The target is a PAP2 family protein from Prevotellaceae.

Target sequence: MKRVKLIFLLFFTTFSMIATAQANKSYHGDGIDDYLRFVPFTSVFALKAIGVESTHSWKQLTLRAAASGAMTAGITFTLKQIIHKKRPDGTNRQAFPSGHTSFAFAGATVLCKEYGSVSPWIAVAGYGVATATAISRVCRHRHDWTDVAVGAGIGILSTEACYRLGDLLTGEKSKYSVAVAPNGLQLIVKL

Starting minibinder sequence: NPMERMMMKFYNIHEKLVKEFREDLEEELEEGVGEEGEEEIEAIFLIVAIYHGIFLTTMKAQLQ

Computed backbone of the complex, before any changes:
């Protein structure tokens, strides 16, 4: 009962926001990006509610997802307030970095971490939706490629950091990690 | 203003649904559900709170 009600509430909330945005849009972008940015995170919770096996329990999955979204949103918002980059369409100075992109990529990374071992197609779909969000923002002249590239990086790295913190706080051992080195990213396998 | 009336209808429906769902979850916790059941309900409370906050922020922005 509660899982069905949760799925319905997630759908109703998202639908209501999109329906209102479509009816009251003051610029030529459509509302699809506003919807797509929520798809990865919403899928994390919807898949668990319908019974798909996740890496973590309800508690750990939810806390890791929420922390990832909050860190992503916080970093993105702070940078927008400091940088004041003008959007390509001229509507404001909140272009850098892309918030839709950072949020979508954070959610896609959570999807990958919770469901990638069950089905790599879930991870592929999540990153596909996030990439489509980024492309749509550039095509609508809301952002340039730098905005979306940095946004994607923020979403991915914030989620990785939140998952590492979650592992440390719960005593879980990370099987692998990504490290930054002078020559790029390195994968560290911990057994 | 027909747009504001539609948005107020969505707002009122959403607030009622969230309130009723929270009350149902609280009742289930009081009836006892074991440790895994408590964790699930607590997670659902948090998810609902997050989505409710996003909804309110979105509706406020669209009215301005």

All structures and binding effects here are inferred by computation rather than observed.

## Design 1

Changing binder glutamate 28 to glutamine, isoleucine 44 to threonine and isoleucine 47 to tryptophan is predicted to weaken binding sharply. Glu28 originally forms a salt bridge with target Lys2, while the isoleucines meet target Leu6, with Ile47 also against Phe45, Trp58 and Thr62. The variant cannot be placed reliably. Lost charge, added polarity or crowding could each contribute.

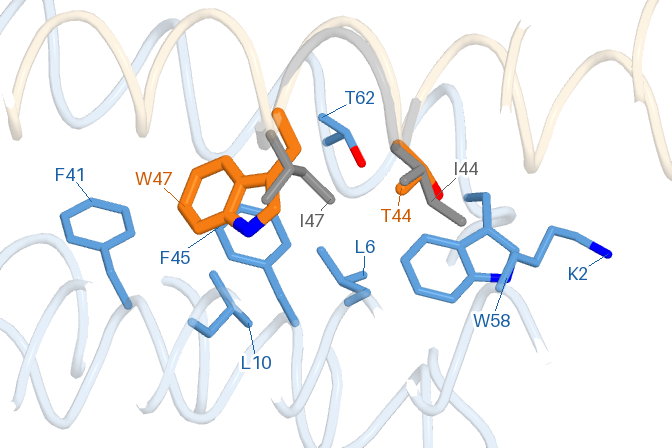
Isoleucine 47 to tryptophan and isoleucine 44 to threonine, overlaid on the earlier pose near target Leu6, Phe45 and Trp58, with old side chains gray, new ones orange and target residues blue. Each close-up shows one of several predicted models, with close polar atoms joined by dashes; the description keeps to bonds found in a majority of the models.

## Design 2

With binder phenylalanine 21 to arginine, aspartate 24 to leucine and phenylalanine 55 to methionine, predicted affinity falls steeply. In the incumbent, Phe21 lies against target Lys2, Lys5, Leu6 and Leu9, Asp24 pairs with Lys5, and Phe55 covers Thr13, Ser16 and Met17. No dependable pose emerges. Removing an acid and adding arginine beside lysines may be unfavorable, though neither change is isolated.

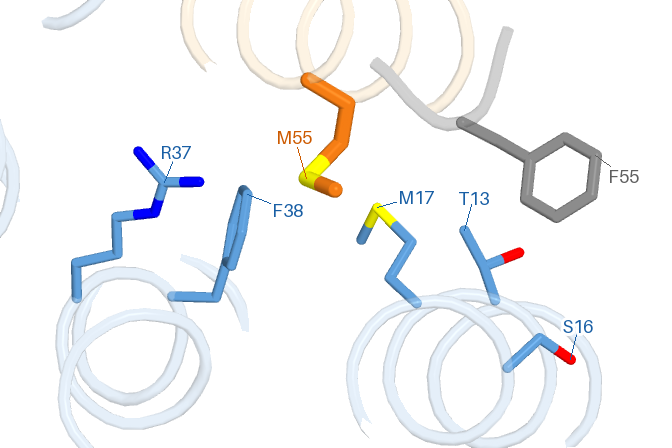
Phenylalanine 55 to methionine, overlaid on the earlier pose near target Thr13, Ser16 and Met17.

## Design 3

Tyrosine 51 to leucine, applied to this binder, yields a looser predicted binder. The tyrosine contacts target Leu10, Thr13 and Phe45 and hydrogen-bonds to Thr42. Leucine cannot make those bonds, which may matter in this background, and its placement is uncertain.

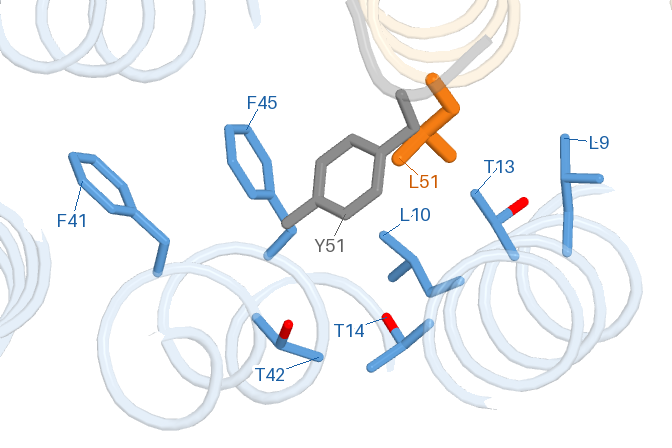
Tyrosine 51 to leucine near target Leu10, Thr13, Thr42 and Phe45.

## Design 4

For binder glutamate 39 to aspartate, the computed result is a gain over the incumbent. Both residues rest against target Lys59, so the contacts do not explain the gain. The shorter side chain keeps its negative charge beside the lysine, and Asp39 carries forward.

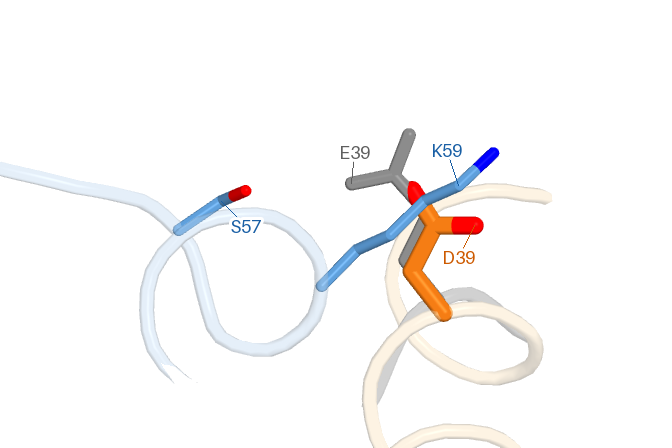
Glutamate 39 to aspartate beside target Ser57 and Lys59.

## Design 5

Phenylalanine 21 to leucine likely leaves the binder about as tight as the incumbent. The modelled pose changes, however: Leu21 meets target Leu6, Ile7 and Leu10, whereas the ring met Lys2, Lys5, Leu6 and Leu9. A smaller hydrophobic residue seems tolerable, but the substitution is not retained.

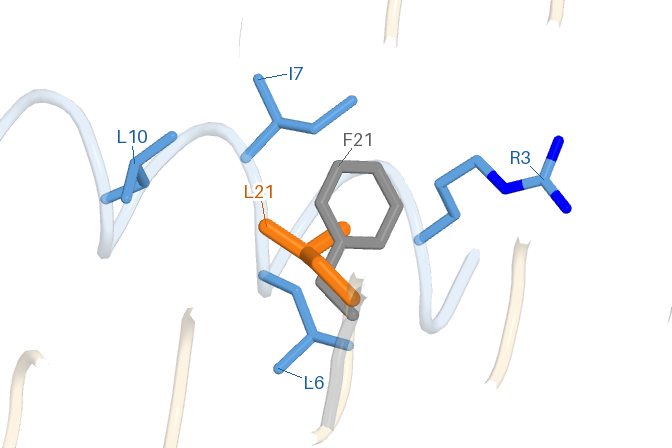
Phenylalanine 21 to leucine near target Leu6, Ile7 and Leu10, with the old binder overlaid on the new pose.

## Design 6

Changing binder isoleucine 41 to glutamine, isoleucine 54 to lysine and phenylalanine 55 to leucine is predicted to weaken binding greatly. Ile41 previously touches target Lys2, Ile54 touches Met17, and Phe55 spans Thr13 and Met17. The new complex is poorly defined. A charge beside nonpolar Met17 is one plausible cost among several.

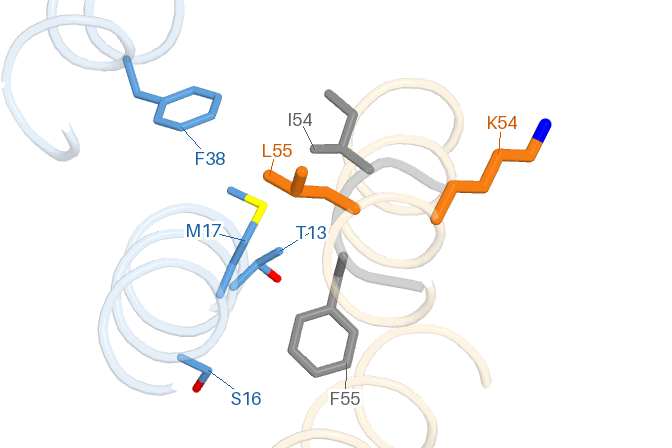
Phenylalanine 55 to leucine and isoleucine 54 to lysine, overlaid on the earlier pose near target Thr13 and Met17.

## Design 7

Under binder methionine 3 to phenylalanine, predicted affinity hardly moves. Methionine touches target Ala23, and the ring also reaches Thr20 and Asn24. Extra contact at this end of the interface apparently adds little, and Met3 stays.

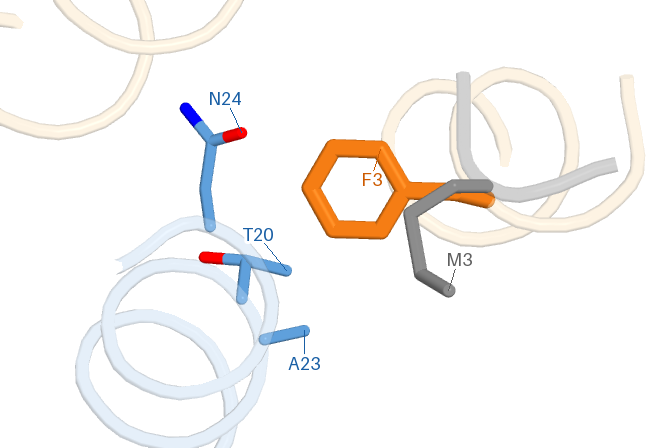
Methionine 3 to phenylalanine near target Thr20, Ala23 and Asn24.

## Design 8

Glutamate 28 to aspartate yields a much looser binder in the prediction. Glu28, on the binder's first helix, forms a salt bridge with target Lys2, and the variant has no trustworthy pose. Aspartate keeps the charge but is one carbon shorter, suggesting that reach matters too.

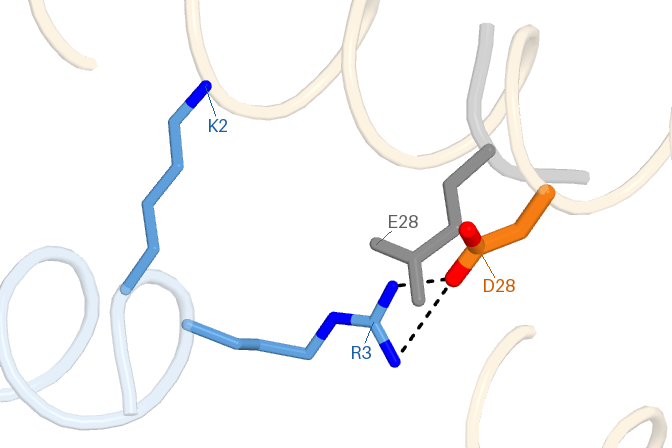
Glutamate 28 to aspartate near target Lys2 and Arg3.

## Design 9

For binder alanine 43 to asparagine, valine 48 to methionine and threonine 58 to methionine, the computed result is a large loss. These second-helix positions originally face target Trp58 and Thr62, Leu9, and Met17, respectively. Every replacement is larger, so crowding is possible, but the pose is too uncertain to locate it.

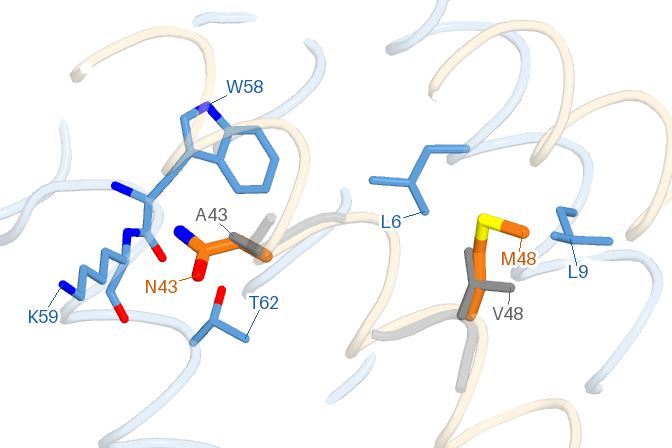
Alanine 43 to asparagine and valine 48 to methionine, overlaid on the earlier pose near target Leu9, Trp58 and Thr62.

## Design 10

Aspartate 24 to glutamate likely makes the binder far looser than the incumbent. Asp24 forms a salt bridge with target Lys5, and the variant has no reliable placement. With charge preserved, the longer, more flexible side chain may simply suit that pairing less well.

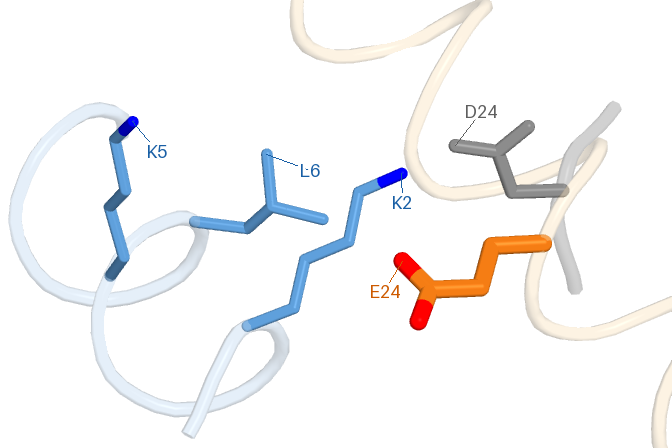
Aspartate 24 to glutamate near target Lys2, Lys5 and Leu6.

## Design 11

Changing binder leucine 17 to threonine, phenylalanine 21 to leucine and alanine 43 to valine is predicted to weaken binding. In the incumbent, Leu17 meets target Phe12, Phe21 sits by Leu6 and Leu9, and Ala43 lies against Trp58 and Thr62. The variant's pose is unresolved. Leu21 alone is neutral, so suspicion falls on threonine and valine, whose branching suits helices less well, or on the combination.

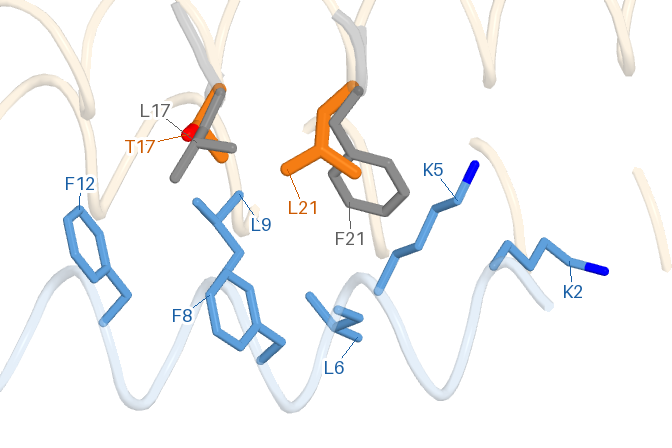
Phenylalanine 21 to leucine and leucine 17 to threonine, overlaid on the earlier pose near target Leu6, Leu9 and Phe12.

## Design 12

Under binder isoleucine 44 to tyrosine, tyrosine 51 to leucine and isoleucine 54 to alanine, predicted affinity moves upward. Tyr44 keeps the contacts with target Lys2 and Leu6 and adds Trp58, a suitable aromatic neighbor. Leu51 gives up target Thr42 and Phe45, keeps Leu10 and Thr13, and gains Leu9. Ala54 still touches Met17.

Elsewhere, binder Asp39 gains hydrogen bonds to target Ser57 and the Trp58 backbone, and binder Leu17 reaches target Phe8. Binder Val18 and Phe21 lose target Leu9, and binder Phe10 loses target Thr20. Since Leu51 alone is unfavorable, its effect seems to depend on its companions. All three substitutions carry forward.

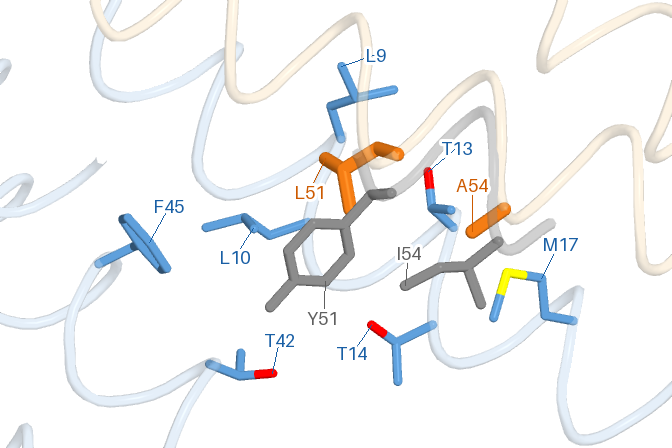
Tyrosine 51 to leucine and isoleucine 54 to alanine near target Leu9, Leu10, Thr13 and Met17.

## Design 13

Glutamate 4 to leucine, phenylalanine 21 to leucine and threonine 58 to serine together yield a much tighter predicted binder. Binder position 4 has no persistent target contact before or after. Leu21 preserves the contacts with target Lys2, Lys5 and Leu6, and Ser58 stays against Met17.

The differences lie elsewhere: binder His14 and Val18 gain target Leu9, binder Glu40 forms a salt bridge with target Lys2, and binder Phe55 leaves target Met17. Smaller side chains may let the helices settle more closely, but no single substitution can be credited. This design becomes the incumbent.

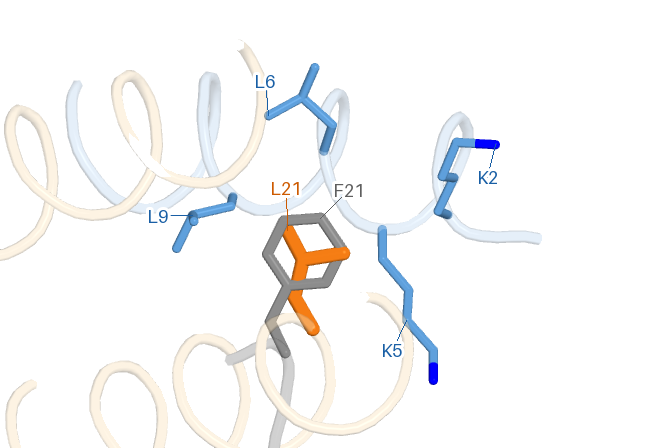
Phenylalanine 21 to leucine near target Lys2, Lys5, Leu6 and Leu9.

## Design 14

For binder isoleucine 13 to leucine, glutamate 28 to glutamine and valine 48 to tryptophan, the computed result is a heavy loss. Ile13 previously meets target Phe12, Glu28 pairs with Lys2, and Val48 meets Leu9. No convincing pose remains. Losing the salt bridge and enlarging position 48 both echo earlier losses, though their effects are inseparable here.

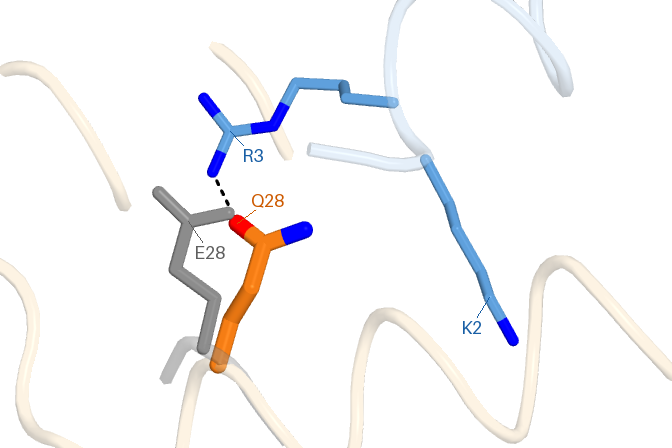
Glutamate 28 to glutamine near target Lys2 and Arg3.

## Design 15

Leucine 25 to serine, glutamate 40 to leucine and tyrosine 44 to arginine likely make the binder far looser. In the incumbent, Leu25 only grazes target Lys2, Glu40 forms a salt bridge with it, and Tyr44 lies among Lys2, Arg3, Leu6 and Trp58. The variant's placement is uncertain. Removing an acid and adding a positive charge plausibly disfavors this basic patch.

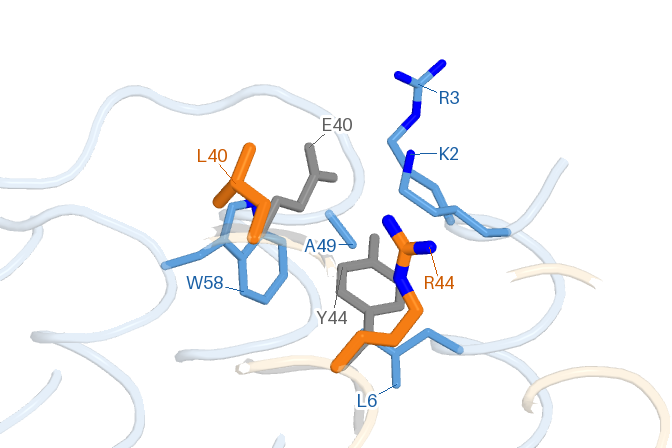
Tyrosine 44 to arginine and glutamate 40 to leucine, overlaid on the earlier pose near target Lys2, Arg3 and Trp58.

## What the predictions favor

Design 13 is the best overall, with a confidently modelled interface and predicted binding far stronger than the start. It carries Leu4, Leu21, Asp39, Tyr44, Leu51, Ala54 and Ser58.

Final sequence: NPMLRMMMKFYNIHEKLVKELREDLEEELEEGVGEEGEDEIEAYFLIVAILHGAFLTSMKAQLQ

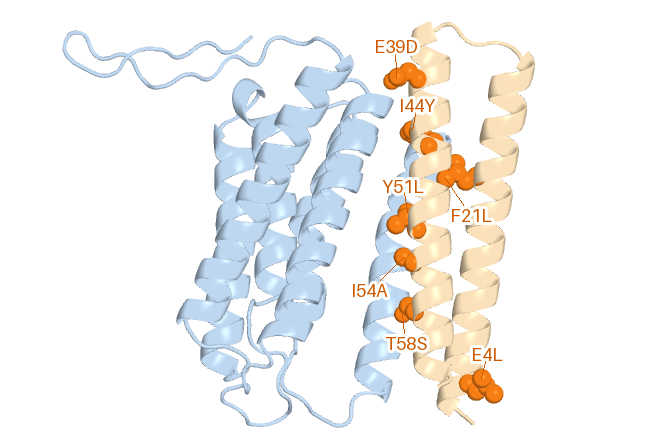
The final complex, with the target pale blue, the binder pale orange and side chains that differ from the start as orange spheres.

The predictions favor a largely hydrophobic face along the target's first helix. Binder Ile13, Leu17, Val18, Leu21, Val48 and Leu51 cover target Leu6, Phe8, Leu9, Leu10 and Phe12, while binder His14 hydrogen-bonds to target Thr13. Small Ala43, aromatic Tyr44 and aliphatic Ile47 on the binder surround target Trp58.

Acids are favored at the edge of this face: binder Asp24 for target Lys5, Glu28 and Glu40 for Lys2, and Asp39 and Glu42 near Lys59. Length matters, since exchanging aspartate and glutamate is predicted to cost heavily at 24 and 28, while aspartate is preferred at 39.

On the weaker evidence of combined substitutions, the predictions discourage positive charges at binder positions 21, 44 and 54, and added bulk at 43, 47, 48 and 58. Leucine at 21 or 51 is favored only alongside other changes, so each is best judged in its full sequence.